The target is a bacterial flavin reductase like domain-containing protein.

Target sequence: MSVQPVEISKAYRLLQVGSTTMISAKYDGVENVMSAAWVGLAGERKVVAYIGTQAFTRQLVEKSGYFVVQIPVVSQMATVLYAGGRSSADAPDKNDTIPFFYQPEFDLPLVAGCAGWLVCKVMPYPDIQQQHNLFMGDIVAAWSDDRVFRNGHWIFDDAPDELRTVHYVAGGQFYAIGKGSKFDHGPGQD

Starting nanobody, numbered sequentially along the chain: QVQLVESGGGLVQTGGSLRLSCAASGRTSSIALVGWFRQAPGKEREFVSSIFWDVDQTFYANSVKGRFTISRDNAKNTVYLQMNSLKAEDTAVYYCAAQRKGRVYYHSQEKYNYWGQGTQVTVSS

Co-folded model of the target and the binder:
């Protein structure tokens, strides 16, 4: 094995070993979902998401001031490809084939079958939104599937493999989260 | 048109268990969600639990979490409610209900399109 240079135009893919997400939003009765690989934390209670000007979901986020981040699983690879490959403007029946549900507290569509959901309220930073397509959001609610996320921790050991998170790495390639290892660092606090 | 038939109700002692079944027939391909509601005498009907027909996701009312388990067997078009650690306040008529495909509101009884006739569960001390 040797160290090799990576072309700068492809260097961002070195970071694309993290969670694949889907972003959903709703405004004035219109809803949409898109797949999103460029979502990260900006602190323990803040999310940053890149939402390009070409994405239909961006309009809904701008108008509503909210977006939902969902964590898809292996059983949803087809849904992730479908949501990422089609715009509601180009495929108006896209949202009819994706199973949404709603929590009582929010009029925001959540994608059924995911391992986790984050409701994010857009913070008012128009300069980074306009200049860099970055939407910063406060996490105002979250839920998980407690088969794979319990007591603040991901746990996949006893769950079906189809509940493992999926990680899109470009070129149509997915990986599922792999086998875990736990290292003993003394008395744990959880 | 979807038909729902509950079974498995009965009399049981506090701390006991029962398993309810809901058999679906007709256009079951149109079902998104199957749920259980219950109505105690003199009370409003309340949400108990629900499960997606084609997605591996469930919902529970806080009053039954940890005691009740919903499951399904799609080969038999049947949804089950396993009720453990039963209490007197679980005494009610239990109704199976289904929502058609679309936007799912699992907790809102007015969103359910099809209802069974109900099965009595009585928990005695």

All structures and binding effects described here are computed predictions, not measurements.

## F52Y and F59L

The F52Y and F59L mutations severely compromise predicted affinity for the target. In the starting design's CDR2, Phe52 rests against the target's Phe101 and Ala112, and Phe59 also meets Phe101. The variant adds a hydroxyl to one ring and replaces the other with a branched chain. It cannot be placed reliably on the target, so any disruption of this aromatic cluster is only an inference. The starting design remains the template.

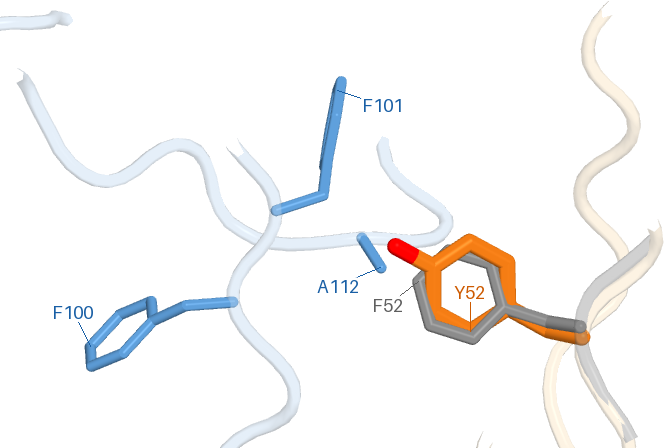
F52Y beside target Phe100, Phe101 and Ala112, with the old side chain gray, the new one orange and target residues blue. In every panel, a dashed line is a polar contact in that particular model; the text counts only contacts that most of the models share.

## F52Y and Y105S

It is through F52Y and Y105S that the binder is next modified, and its predicted affinity falls sharply. Serine lacks the ring that CDR3's Tyr105 lays against the target's Tyr102. Again no dependable binding arrangement emerges. F52Y is common to both rejected variants, which makes its hydroxyl a suspect, although neither tests it alone.

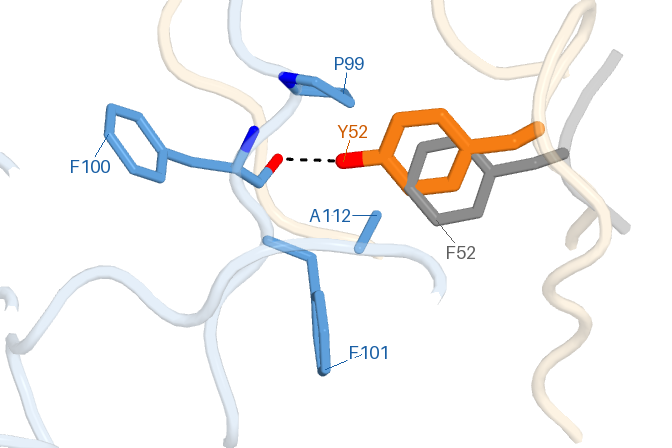
F52Y near target Pro99, Phe100, Phe101 and Ala112.

## V104R and H107N

Think of V104R with H107N as a major downgrade to predicted binding. The template's Val104 forms backbone-to-backbone hydrogen bonds with target Phe100 and Tyr102 while lying against Phe101, and its His107 touches target Pro104. A long, charged arginine may suit that hydrophobic setting poorly, and asparagine offers proline no ring. The modelled complex is too uncertain to confirm either idea, and the template stays.

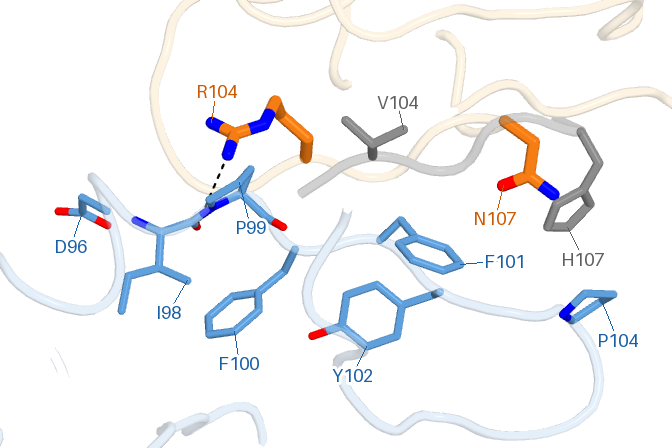
V104R and H107N along target Asp96 and Ile98 through Tyr102, with Pro104.

## K101G

The K101G mutation boosts predicted affinity for the target. Neither lysine nor glycine at this CDR3 position makes a lasting contact, but the neighbors respond: the binder's Gly102 gains a backbone hydrogen bond with target Phe100, and its Arg103 settles against the same residue. Glycine allows backbone angles that other residues disfavor, which may let CDR3 fit the target's loop more closely. This variant becomes the template.

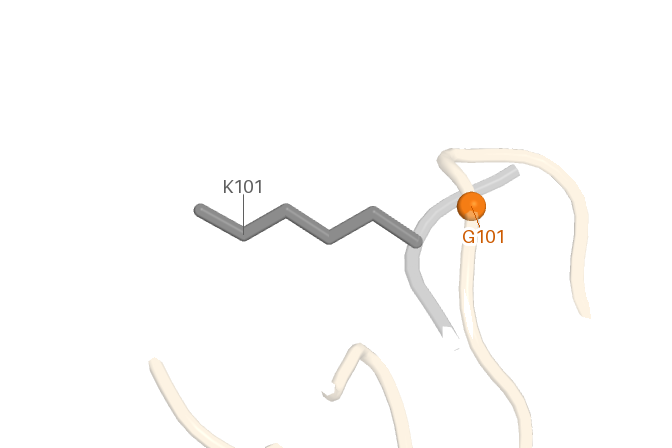
K101G, with no target residue near enough to be drawn.

## V55I and H107Y

With V55I and H107Y, the binder's predicted affinity rises. In CDR2, Ile55 keeps valine's contacts with target Pro99 and Ala112, while Tyr107 reaches target Gln103 as well as Pro104. The binder's Gln57 also shifts, leaving target Phe101 and Ala112 to lie against Gly113 and hydrogen-bond with Asp145 and the Cys114 backbone. Both larger side chains plausibly cover more surface, but their contributions cannot be separated. Both enter the template.

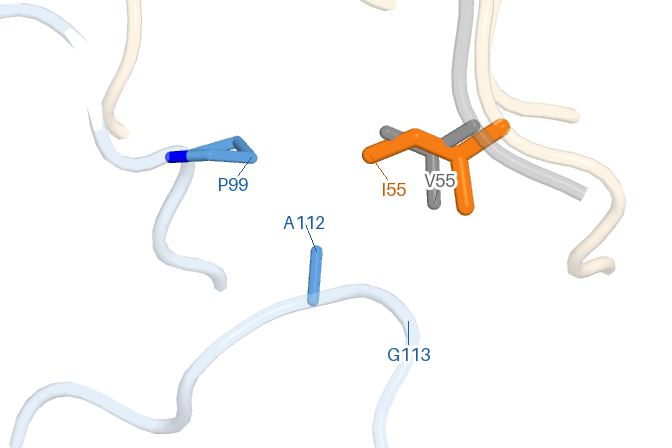
V55I beside target Pro99, Ala112 and Gly113.

## F52L and Y107L

Think of F52L with Y107L as a downgrade to predicted binding. Leu52 loses target Phe101 and only grazes Ala112, and Leu107 holds target Pro104 but gives up Gln103. Leucine preserves hydrophobic character but apparently lacks the reach and flat face of these rings. Neither mutation is kept.

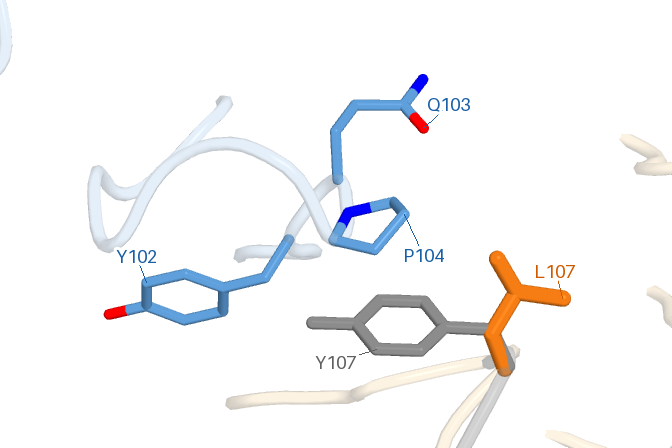
Y107L near target Tyr102, Gln103 and Pro104.

## R103Y and Y107I

The R103Y and Y107I mutations greatly compromise predicted affinity. The binder's Tyr103 touches target Glu31, Phe100 and Tyr102 but cannot reproduce arginine's salt bridge with Glu31. Ile107, like leucine, misses target Gln103. CDR2 also loosens, as Ile55 leaves target Ala112 and Gln57 loses its Gly113 contact and Cys114 hydrogen bond. Any of these losses could contribute, and the template is unchanged.

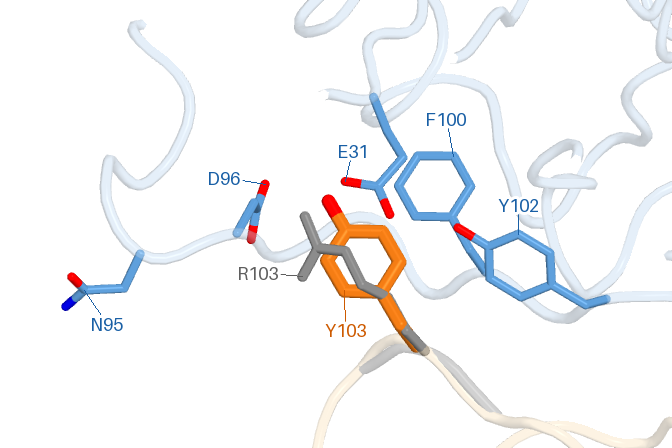
R103Y among target Glu31, Asn95, Asp96, Phe100 and Tyr102.

## G102V

When the binder is modified through G102V, its predicted affinity holds steady. Val102 preserves the backbone hydrogen bond with target Phe100 and adds a contact with Asp96. There is evidently room for a side chain here, though valine may cover too little surface to matter. The template keeps glycine.

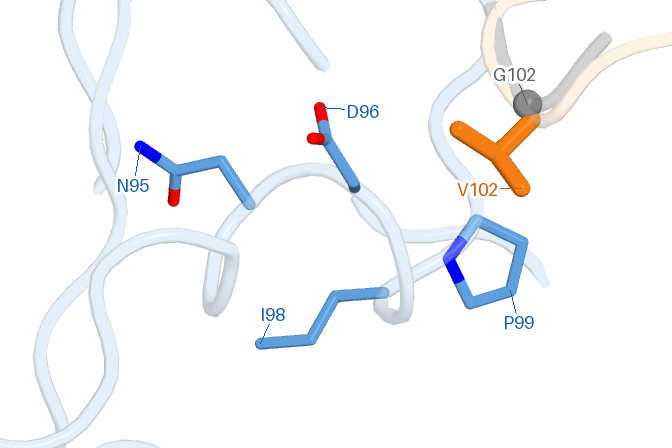
G102V facing target Asn95, Asp96, Ile98 and Pro99.

## G102L and R103G

Think of G102L with R103G as an upgrade to predicted binding. Leu102 extends across target Asp96, Thr97 and Pro99 and retains the backbone bond with Phe100. The binder's Gly103 merely brushes target Phe100 and Tyr102, and the Glu31 salt bridge disappears. Gln57 also loses its Gly113 contact and its bonds to target Cys114 and Asp145, so these interactions appear dispensable. Leucine's longer reach is a plausible source of the gain, though glycine's flexibility may help. Both mutations join the template.

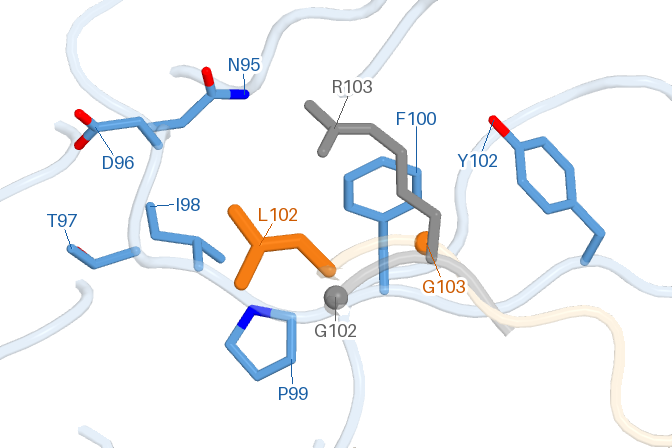
G102L and R103G alongside target Asn95 through Phe100, with Tyr102.

## Q57I

The Q57I mutation sharply compromises predicted affinity. In the template, CDR2's Gln57 lies against target Phe101 and Trp117 and hydrogen-bonds to the Gly113 backbone. Isoleucine has no side-chain group to form that bond, and touches only Ala112 and Gly113. The binder's Ile55 also loses target Ala112, and Asp56 loses both its salt bridge and its backbone hydrogen bond to target Arg147. Glutamine's slender stem and polar tip seem to position this whole stretch of CDR2, and it is retained.

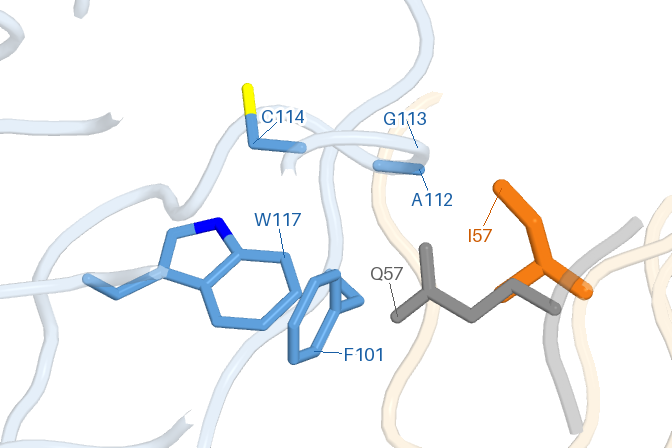
Q57I among target Phe101, Ala112, Gly113, Cys114 and Trp117.

## G103Y and Y106H

It is through G103Y and Y106H that the binder changes next, and its predicted affinity falls steeply. The new Tyr103 contacts target Glu31, Phe100 and Tyr102. In CDR3, His106 keeps tyrosine's hydrogen bond to target Gln103 but no longer nestles against Phe101 and Gln103, and Ile55 slips from target Ala112. The smaller, more polar ring at 106 may supply too little surface, though the accompanying mutation prevents a firm assignment. The template stands.

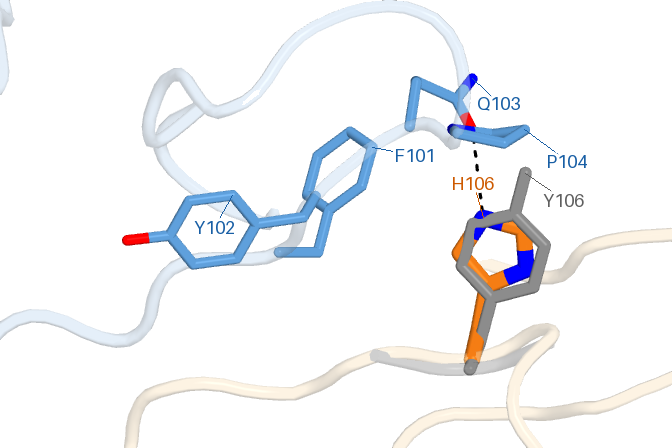
Y106H near target Phe101, Tyr102, Gln103 and Pro104.

## G103R and Y106F

Think of G103R with Y106F as neutral for predicted binding. Phe106 stays against target Phe101 and Gln103 but lacks the hydroxyl to bond with the latter. Arg103 restores the salt bridge to target Glu31, and Gln57 regains its links to target Gly113, Cys114 and Asp145. Meanwhile Ile55 loses target Pro99, and Leu102 loses Asp96. Gains may offset losses, but comparison with histidine suggests that ring contact at 106 matters more than the hydrogen bond. The variant is not carried forward.

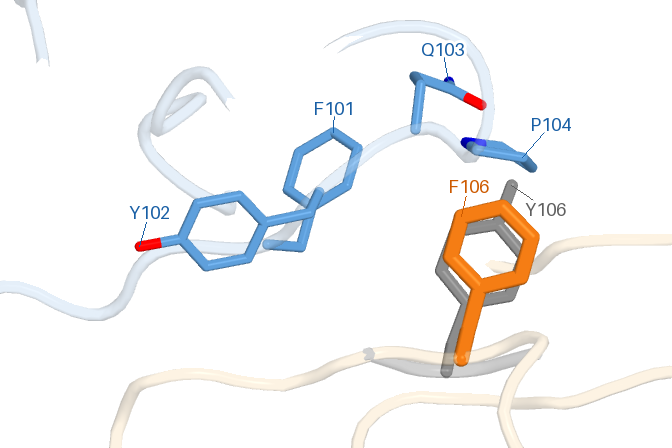
Y106F near target Phe101, Tyr102, Gln103 and Pro104.

## G103Y and V104L

The G103Y and V104L mutations spare predicted affinity. Leu104 reproduces valine's backbone bonds with target Phe100 and Tyr102 and its contact with Phe101, while the binder's Tyr103 touches target Glu31 and Phe100 without evident benefit. Tyrosine can therefore be tolerated at 103, which shifts suspicion toward Y107I and Y106H in the earlier variants that contained it. The template is unchanged.

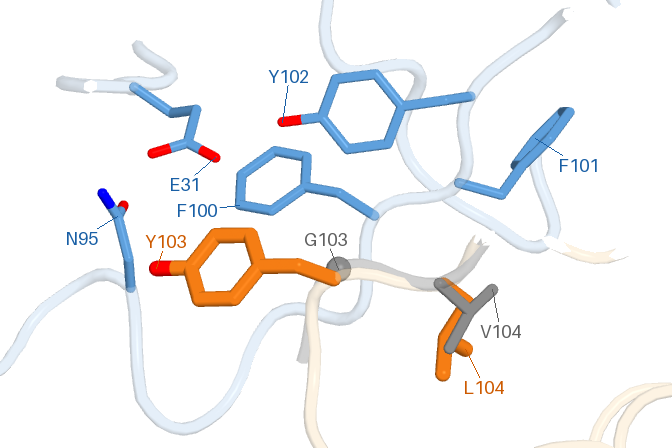
V104L and G103Y beside target Glu31, Asn95, Phe100, Phe101 and Tyr102.

## D56L and Y107T

With D56L and Y107T, the binder's predicted affinity drops sharply. Leu56 keeps the backbone hydrogen bond to target Arg147 and leans against that residue, but the salt bridge is gone. Thr107 scarcely reaches target Pro104 and misses Gln103. Lost charge pairing in CDR2 and lost surface in CDR3 are both plausible causes, and neither mutation is adopted.

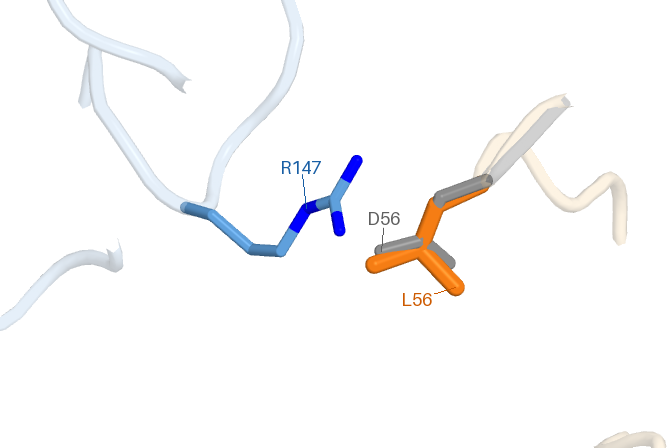
D56L next to target Arg147.

## G103L and V104Y

Think of G103L with V104Y as a large downgrade to predicted binding. Leu103 touches target Glu31, Phe100 and Tyr102. The binder's Tyr104 retains the backbone bonds and the contact with target Phe101 while adding Pro99, and Tyr105 gains a hydrogen bond to target Lys26. These contacts do not explain the loss. Strain from a bulky ring at 104 is one possibility. The template stays as it is.

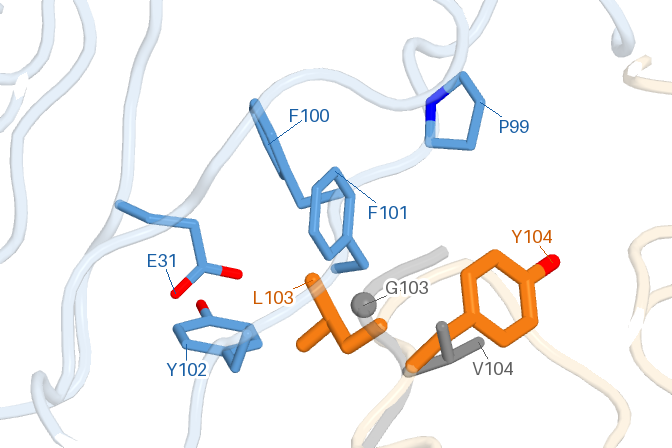
V104Y and G103L among target Glu31, Pro99, Phe100, Phe101 and Tyr102.

## L102G and Y107V

The L102G and Y107V mutations severely compromise predicted affinity. The binder's Gly102 gives up target Asp96, Thr97 and Pro99, and its backbone bond with Phe100 fades to a faint touch. Val107 reaches only target Pro104, and Ile55 loses Ala112. Gln57 picks up target Ala112 and Tyr105 bonds to Lys26, but these additions apparently cannot replace the surface removed from CDR3. The template is retained.

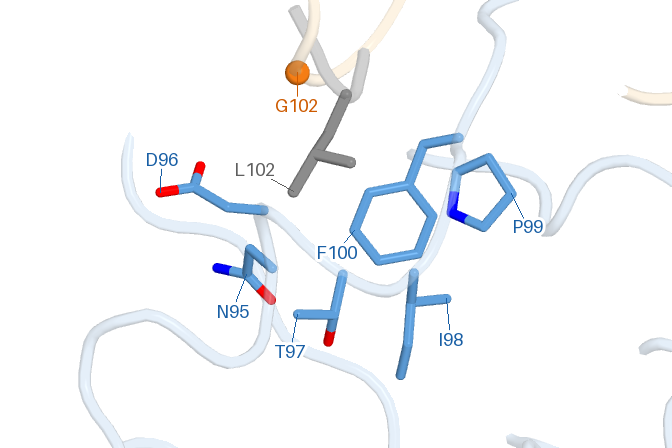
L102G beside target Asn95 through Phe100.

## What this target wants from a binder

The best design carries V55I, K101G, G102L, R103G and H107Y. It is predicted to bind far better than the starting nanobody, with a confidently modelled interface.

Final sequence: QVQLVESGGGLVQTGGSLRLSCAASGRTSSIALVGWFRQAPGKEREFVSSIFWDIDQTFYANSVKGRFTISRDNAKNTVYLQMNSLKAEDTAVYYCAAQRGLGVYYYSQEKYNYWGQGTQVTVSS

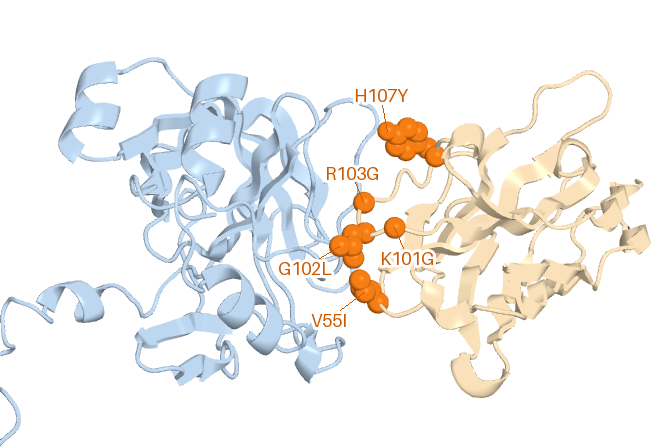
The final complex, with the target pale blue, the binder pale orange and side chains that differ from the start as orange spheres.

The predictions favor a CDR3 that follows the target's loop from Asp96 to Pro104, with binder positions 102 and 104 pairing with its backbone. They favor glycine at 101, leucine at 102 and a moderate aliphatic residue, valine or leucine, at 104. Position 103 is more permissive and needs no salt bridge. Aromatic residues follow: Tyr105 against target Tyr102, tyrosine or phenylalanine at 106 against Phe101 and Gln103, and Tyr107 across Gln103 and Pro104.

In CDR2, the predictions favor keeping Phe52 by target Ala112, Phe59 against Phe101 and a branched hydrophobic residue at 55 against Pro99 and Ala112. Polar groups belong where they have partners, with Asp56 facing target Arg147 and Gln57 bonding to the Gly113 backbone.

The clearest change to avoid is isoleucine at 57. Evidence from paired mutations, which is less direct, also disfavors replacing Phe52, removing the charge at 56, putting arginine or tyrosine at 104, and shrinking the aromatic residues at 59 and 105 to 107. Added contacts alone do not guarantee better predicted binding.